# Substitutions in a minibinder against a RING-type E3 ubiquitin transferase

The target was a RING-type E3 ubiquitin transferase sequence from fabids: MPLNSVSTASIDLETFDLDEALAAAAEEPLCKFAAWKNFVSSLPAVLDVTKEDVCSVCMESFEDSHNSEEGGNKRVPCGHVYHSNCITLWLHRCSSCPLCRRHISF

The starting design was an 85-residue minibinder: PPPEIVRVILRNDKKGRPVAILTLSNGKILRAYDGVLLPEKVSFAFLAPDEEEGYDYILNVRFEREKNGKVTFEWRYFRAKRPNQ

Co-folded model of the target and the binder:
């Protein structure tokens, strides 16, 4: 399915502050983040991605992000693939696959 | 395919955390069940159950702040079997 535009949708962003959101995220305990980072670093790397493949966390193509190497692409136990940093951040908040919601543990 | 998105609200809660709410063309109102903060962008996932199937539509939505301060909005969807096996 191609990317959808929302030309008719009403978008309300007047009160959103990204810097406030980033500061709130920094308040979370970091000990679980390091454990997830170590877990993700041990996952199989995926090198055979296509231009059509995107990381569903950030919605960026795996090929388009190769200019900024951030630990590569990782395959989680259920078989789905994500950017290393994206899935680390995701699992820290919700320890399940973003696509199939299978639980992930280490 | 899932219903169209007709309204999008993005704001901070009292602790500063991002909250995203979608209204679909069928009237359903969805809250993100998870999300990720990245530089100049935030991504969310929403669950829109297929009414008569054991599947869900997963809507992935991205907001990105452009250099001129304007926020762009993109989304994709997947149809995924519910994790009951």
């Amino acid at each position: 399915m191609p990317l959808n535009s929302v030309s008719t949708a009403s978008i309300d962003l007047e009160t959103f502050d990204l810097d406030e959101a980033l500061a709130a995220a920094a308040e979370e305990p970091l000990c679980k983040f390091a454990a997830w980072k170590n877990f993700v670093s041990s996952l199989p790397a995926v090198l055979d991605v296509t231009k059509e493949d995107v990381c569903s966390v950030c919605m960026e193509s795996f090929e388009d992000s190769h200019n900024s190497e951030e630990g590569g692409n990782k395959r989680v136990p259920c078989g789905h693939v994500y950017h290393s940093n994206c899935i680390t951040l995701w699992l820290h908040r919700c320890s399940s696959c973003p696509l199939c919601r299978r639980h992930i543990s280490f | 395919p899932p219903p169209e998105i007709v309204r999008v609200i993005l704001r901070n809660d009292k602790k500063g955390r991002p909250v995203a709410i979608l209204t679909l063309s069928n009237g359903k109102i969805l809250r993100a069940y998870d999300g990720v903060l990245l530089p100049e962008k935030v991504s969310f996932a929403f669950l829109a159950p297929d009414e008569e199937e054991g599947y869900d539509y997963i809507l992935n939505v991205r907001f990105e702040r452009e250099k001129n301060g304007k926020v762009t909005f993109e989304w994709r969807y997947f149809r995924a079997k519910r994790p009951n096996q």

Initially, the binder's first strand paired with the target backbone at Ser10 and Asp12. Other strands covered hydrophobic target residues, including Leu13, Phe16, Val57, Met59 and Trp90, while target Glu60, Arg93 and Arg101 formed salt bridges with the binder.

All structures and binding effects described here, however plausible, were computed rather than measured. Each variant was compared with its parent, the best design up to that point.

## 1. Asp34 to Pro and Pro49 to Ile

This variant was predicted to be a much stronger binder than the starting design, and it became the parent. In a binder loop, Asp34 had hydrogen-bonded to target Trp90 and paired with Arg93, whereas proline only grazed Arg93. On strand 5, Ile49 packed against target Arg101, where Pro49 had made no lasting contact.

The pose shifted, and binder Arg7 gained a salt bridge to target Asp12. Isoleucine suits a strand better than proline does, but neither substitution could be credited separately.

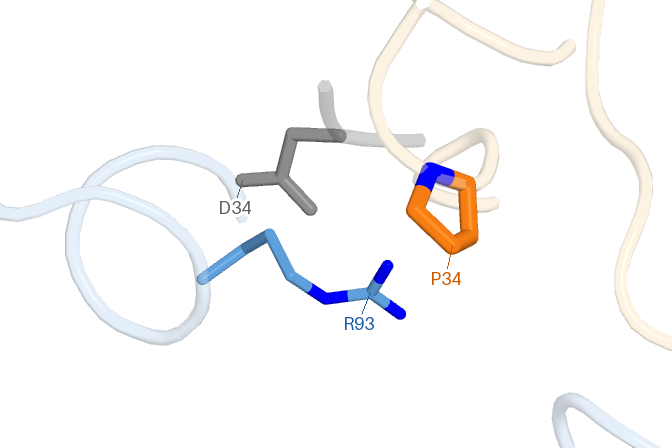
Asp34 to Pro near target Arg93, with the old binder laid onto the new pose, the old side chain gray, the new one orange and target residues blue. Only one of the repeated predictions is pictured each time, with dashes for its possible hydrogen bonds; some don't hold up in repeat predictions, and the text doesn't count them.

## 2. Arg76 to Lys and Pro83 to Asp

With these substitutions, the predicted verdict was essentially no change, and the parent was retained. On strand 7, Lys76 still packed against target Met59 but lacked the arginine's hydrogen bond to its backbone. Loop residue 83 lost its contact with target Cys100. Neither lost interaction appeared essential.

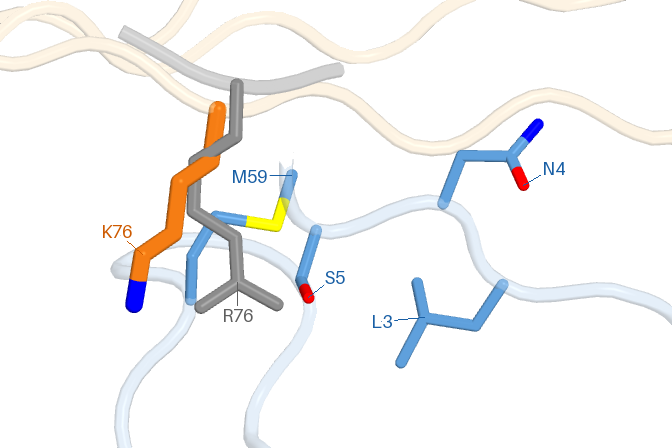
Arg76 to Lys, with target Leu3, Asn4, Ser5 and Met59.

## 3. Ala45 to Gly and Asn60 to Thr

Computationally, this variant bound less favorably than the parent and was discarded. Glycine removed the strand 5 methyl group that had rested on target Val57 and Trp90. On strand 6, Asn60 had hydrogen-bonded to the backbone of target Val57 and packed against Cys58 and Met59; threonine kept only the Met59 contact. Either loss could have mattered.

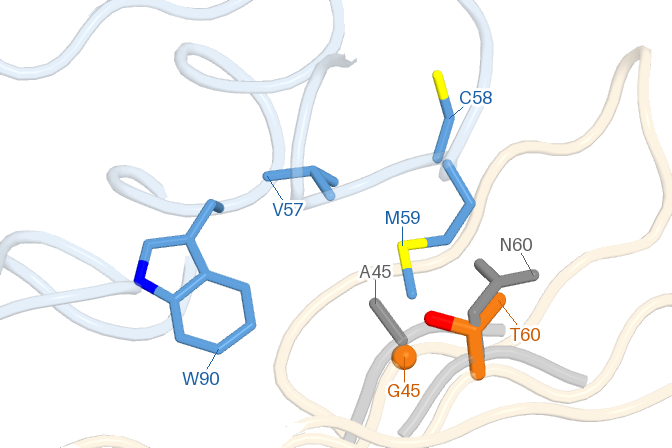
Asn60 to Thr and Ala45 to Gly, with target Val57, Cys58, Met59 and Trp90.

## 4. Phe46 to Met and Asn60 to Asp

The predicted grip on the target loosened sharply, and the parent stood. No reliable complex was obtained, so new contacts could not be assigned. Phe46, on strand 5, had only brushed target Trp90. Aspartate resembles asparagine in shape but lacks its amide donor, so it probably could not maintain the hydrogen bond to target Val57.

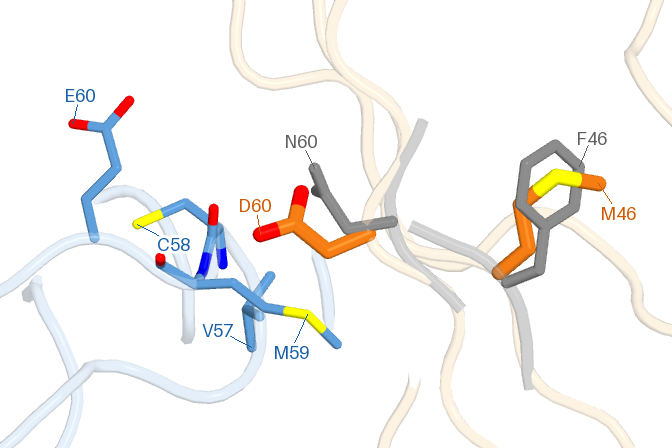
Asn60 to Asp and Phe46 to Met, with the variant laid onto the parent's pose beside target Val57, Cys58, Met59 and Glu60.

## 5. Arg17 to Tyr and Val36 to Lys

Once these substitutions were made, the binder was predicted to bind far more loosely, and both were dropped. Its placement became uncertain. Tyrosine removed a strand 2 positive charge near target Arg93, but lysine introduced another on strand 4, where Val36 had packed against target Leu89 and Arg93. A charge may have been poorly suited to that snug position.

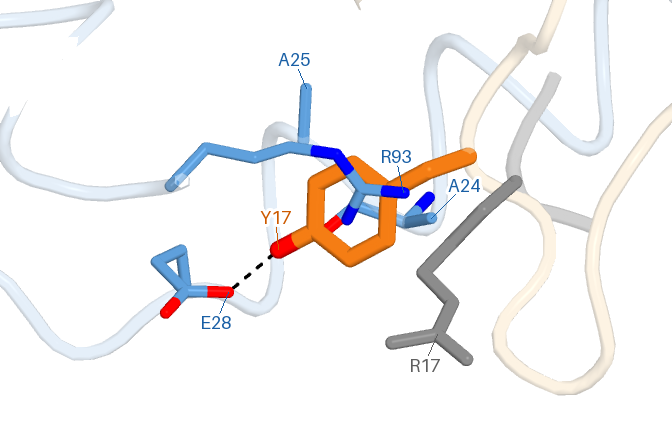
Arg17 to Tyr, with target Ala24, Ala25, Glu28 and Arg93.

## 6. Arg7 to Lys and Phe63 to Leu

This variant was predicted to be the weaker binder and was set aside. Although still positive, Lys7 on strand 1 did not preserve the salt bridge to target Asp12. On strand 6, Phe63 had spanned target Leu13, Phe16 and Leu18, but the smaller leucine missed Leu13. Both positions may have needed the original side chain's reach.

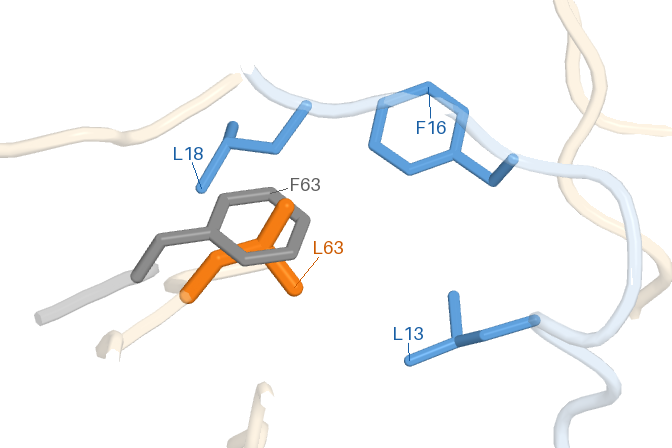
Phe63 to Leu, with target Leu13, Phe16 and Leu18.

## 7. Val8 to Tyr and Asn60 to Tyr

The computed verdict was severe impairment, so the parent remained. The variant had no dependable pose. On strand 1, Val8 had paired with the target backbone at Ser10 and Asp12 and packed against Ile11. A bulky ring might have crowded either this pairing or the target backbone beside binder position 60.

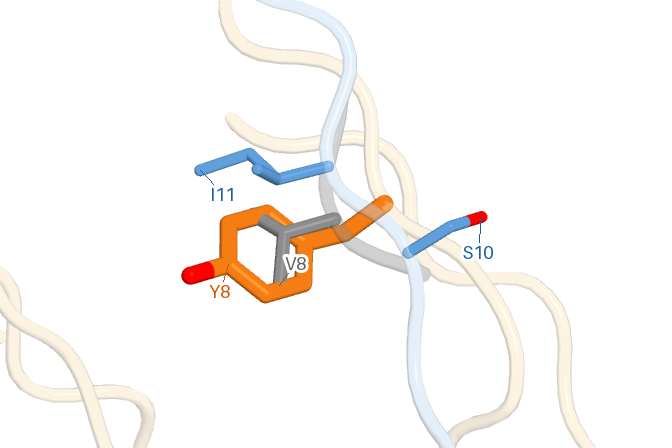
Val8 to Tyr, with target Ser10 and Ile11.

## 8. Val8 to Thr and Asn60 to Gln

In the calculations, this variant bound unfavorably relative to the parent and was not kept. Thr8, branched like valine but more polar, preserved the strand pairing and the contact with target Ile11. The longer Gln60 hydrogen-bonded to the backbone of target Ser56 instead of Val57 and lost Cys58. Binder Val6 also lost its pairing with target Ser10. Small changes in geometry or polarity apparently mattered.

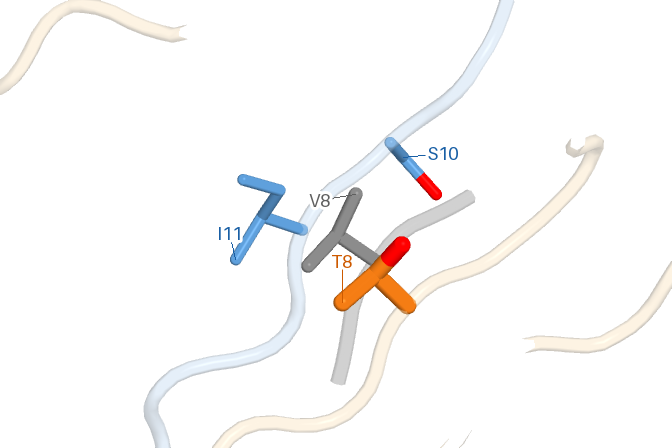
Val8 to Thr, with target Ser10 and Ile11.

## 9. Ile9 to Lys and Val36 to Asp

The modelled grip weakened greatly, and the pair was rejected. No credible pose emerged. Ile9, on strand 1, had scarcely met target Asp12. Although both new charges looked complementary to nearby target residues, Asp36 replaced a hydrophobic contact with target Leu89. Together with the Lys36 variant, this suggested that position 36 disfavored either charge, though neither was tested alone.

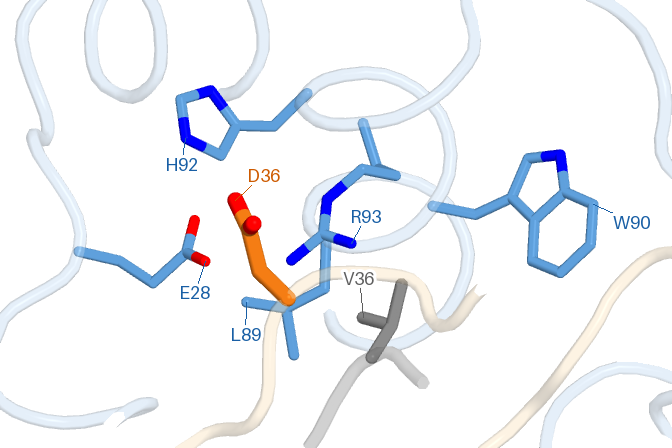
Val36 to Asp, with the variant laid onto the parent's pose beside target Glu28, Leu89, Trp90, His92 and Arg93.

## 10. Arg11 to Leu and Ile58 to Trp

With these substitutions, looser binding was predicted, and the parent was kept. Position 11, on strand 1, only skimmed target Thr15 and Phe16 in either form. On strand 6, Ile58 had packed against target Met59 and Pro98; tryptophan kept Pro98 and traded Met59 for Ser56 and Trp90. The large ring may have fitted poorly despite its wider reach.

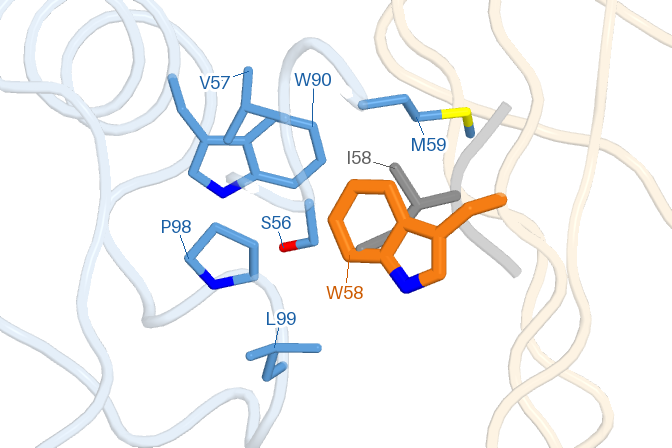
Ile58 to Trp, with target Ser56, Val57, Met59, Trp90, Pro98 and Leu99.

## 11. Pro34 to Glu and Leu38 to Phe

Toward the target, this variant was computed to be weaker than the parent, and it was abandoned. Glu34 packed against target Cys94 without forming a salt bridge to Arg93. On strand 4, Leu38 had contacted target Val57 and Cys58, whereas phenylalanine touched Val57, Cys86 and Leu89. These contacts did not clearly explain the decline.

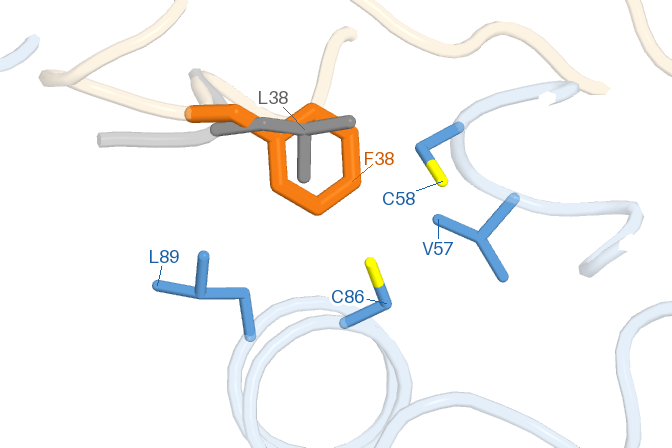
Leu38 to Phe, with target Val57, Cys58, Cys86 and Leu89.

## 12. Phe46 to Val

The predicted verdict for this substitution was a large impairment, and Phe46 was retained. As with the Met46 variant, no trustworthy pose was found. The ring's marginal contact with target Trp90 could hardly account for this, so it more likely supported the binder's own fold.

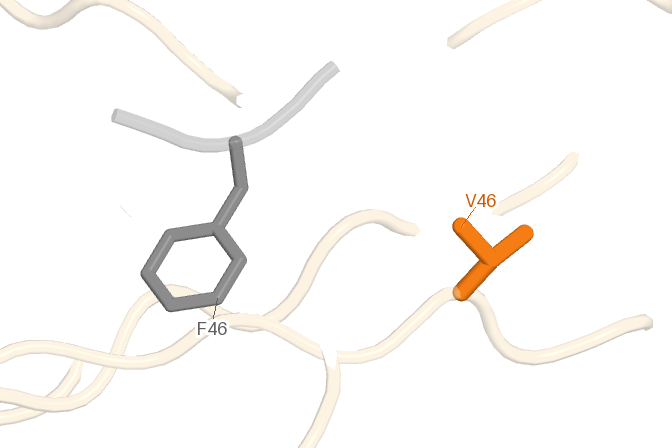
Phe46 to Val, with the variant laid onto the parent's pose and no target residue close enough to be drawn.

## 13. Leu38 to Lys and Asp56 to Leu

Computationally, this binder compared unfavorably with the parent and was discarded. Lys38 touched target Cys86 instead of Val57 and Cys58. On strand 6, Leu56 packed against target Leu99 but gave up the aspartate's salt bridge to Arg101. Adding charge at a nonpolar contact and removing it from an ion pair were both plausible costs.

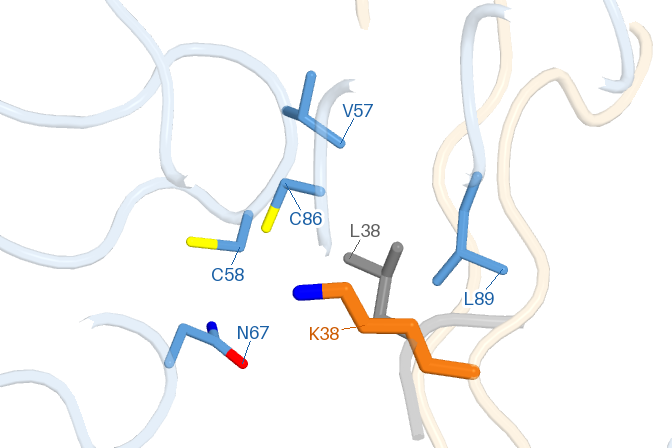
Leu38 to Lys, with target Val57, Cys58, Asn67, Cys86 and Leu89.

## 14. Tyr77 to Met

The variant's predicted hold on the target loosened, so tyrosine stayed. On strand 7, Tyr77 had lightly touched target Met59, while methionine brushed target Leu3 through Val6. Contacts disappeared elsewhere, including that of binder Ile58 with target Met59, suggesting that the ring had helped position the sheet.

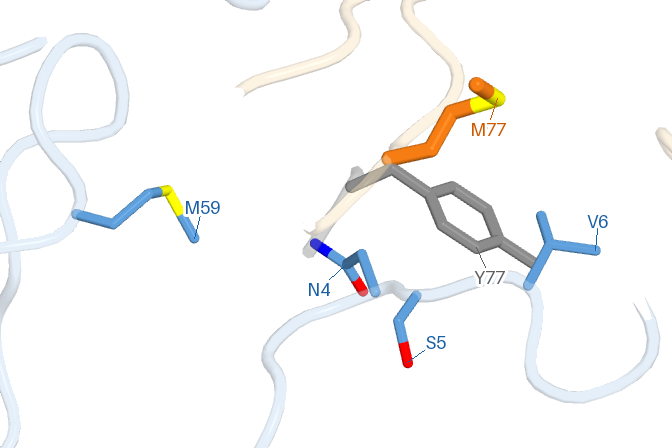
Tyr77 to Met, with target Asn4, Ser5, Val6 and Met59.

## 15. Phe63 to Met and Pro83 to Asp

With this pair in place, the binder was expected to bind more loosely, and the parent stood. Met63 retained target Leu13 and Phe16 but lost Leu18, and Asp83 again lost target Cys100. Because Asp83 had been tolerated alongside Lys76, the missing aromatic ring was the likelier cause.

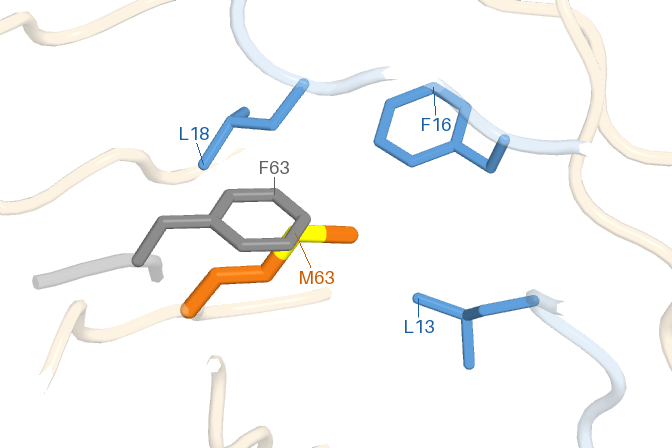
Phe63 to Met, with target Leu13, Phe16 and Leu18.

## 16. Arg7 to Ile and Arg62 to Tyr

This variant was predicted to be the weaker partner and was not carried forward. Ile7 lost the salt bridge to target Asp12. On strand 6, Tyr62 exchanged a salt bridge with target Glu60 for a hydrogen bond to the Cys58 backbone, which apparently did not offset the lost ion pairs.

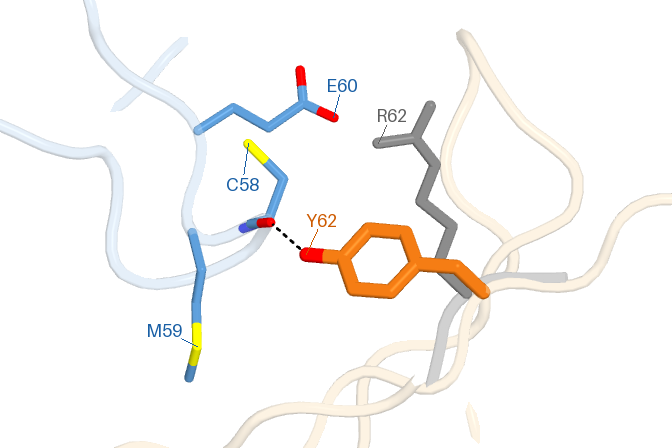
Arg62 to Tyr, with target Cys58, Met59 and Glu60.

## 17. Ile58 to Leu

The computed verdict was a large improvement, and this variant became the parent. Leu58 kept target Pro98 and contacted Leu99 in place of Met59, while binder Leu38 gained target Leu89. Leucine and isoleucine are isomers, so the gain probably reflected shape: branching farther from the backbone seemed to suit this hydrophobic patch without tryptophan's bulk.

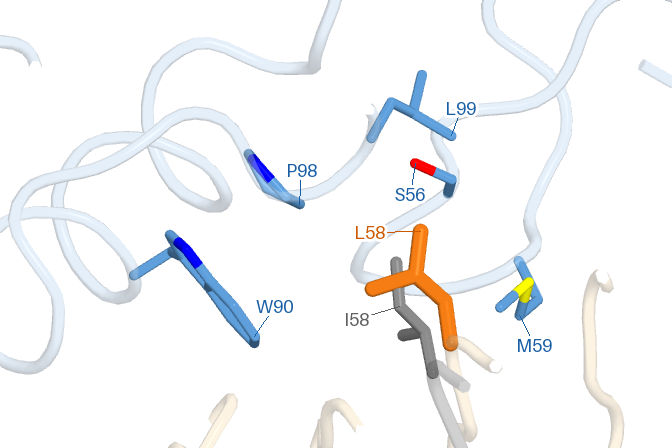
Ile58 to Leu, with target Ser56, Met59, Trp90, Pro98 and Leu99.

## 18. Leu37 to Tyr and Phe78 to Leu

In the calculations, this variant bound more favorably than the Leu58 parent, and both substitutions were kept. On strand 4, Tyr37 packed against target Leu22 and Ala25, as leucine had. On strand 7, Leu78 kept target Met59, gained Ser56, and lost Leu3 and Leu99. Nearby, binder Phe73 replaced Phe63 against target Phe16. Subtle repacking may have helped, but the two contributions could not be separated.

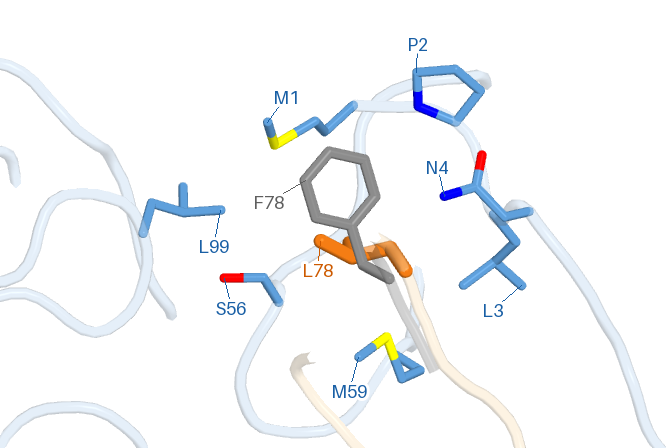
Phe78 to Leu, with target Met1, Pro2, Leu3, Asn4, Ser56, Met59 and Leu99.

## What the predictions favored

The best design carried Pro34, Tyr37, Ile49, Leu58 and Leu78. It was predicted to bind far better than the starting design, with a confidently modelled interface.

Its sequence was: PPPEIVRVILRNDKKGRPVAILTLSNGKILRAYPGVYLPEKVSFAFLAIDEEEGYDYLLNVRFEREKNGKVTFEWRYLRAKRPNQ

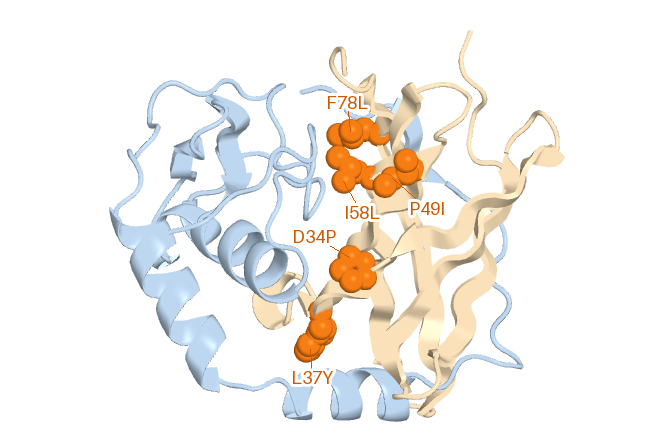
The whole final complex, with the target pale blue, the binder pale orange and the side chains that differ from the start shown as orange spheres.

The predictions favored closely fitted hydrophobic side chains, most clearly binder Leu58 against target Pro98 and Leu99. Binder Val36, Leu38 and Ala45 covered the surface around target Val57, Leu89 and Trp90, Val8 met target Ile11, and Phe63 met target Leu18. Among polar residues, they favored keeping binder Asn60 for the target Val57 backbone and Asp56 for target Arg101, although this evidence came from paired substitutions.

Variants with a charge at binder position 36 or 38, a large ring at 8, 38, 58 or 60, or a replacement for Arg7 fared worse, with the same caveat. Single substitutions argued for keeping the aromatic rings of binder Phe46 and Tyr77, even though these had scarcely touched the target when tested.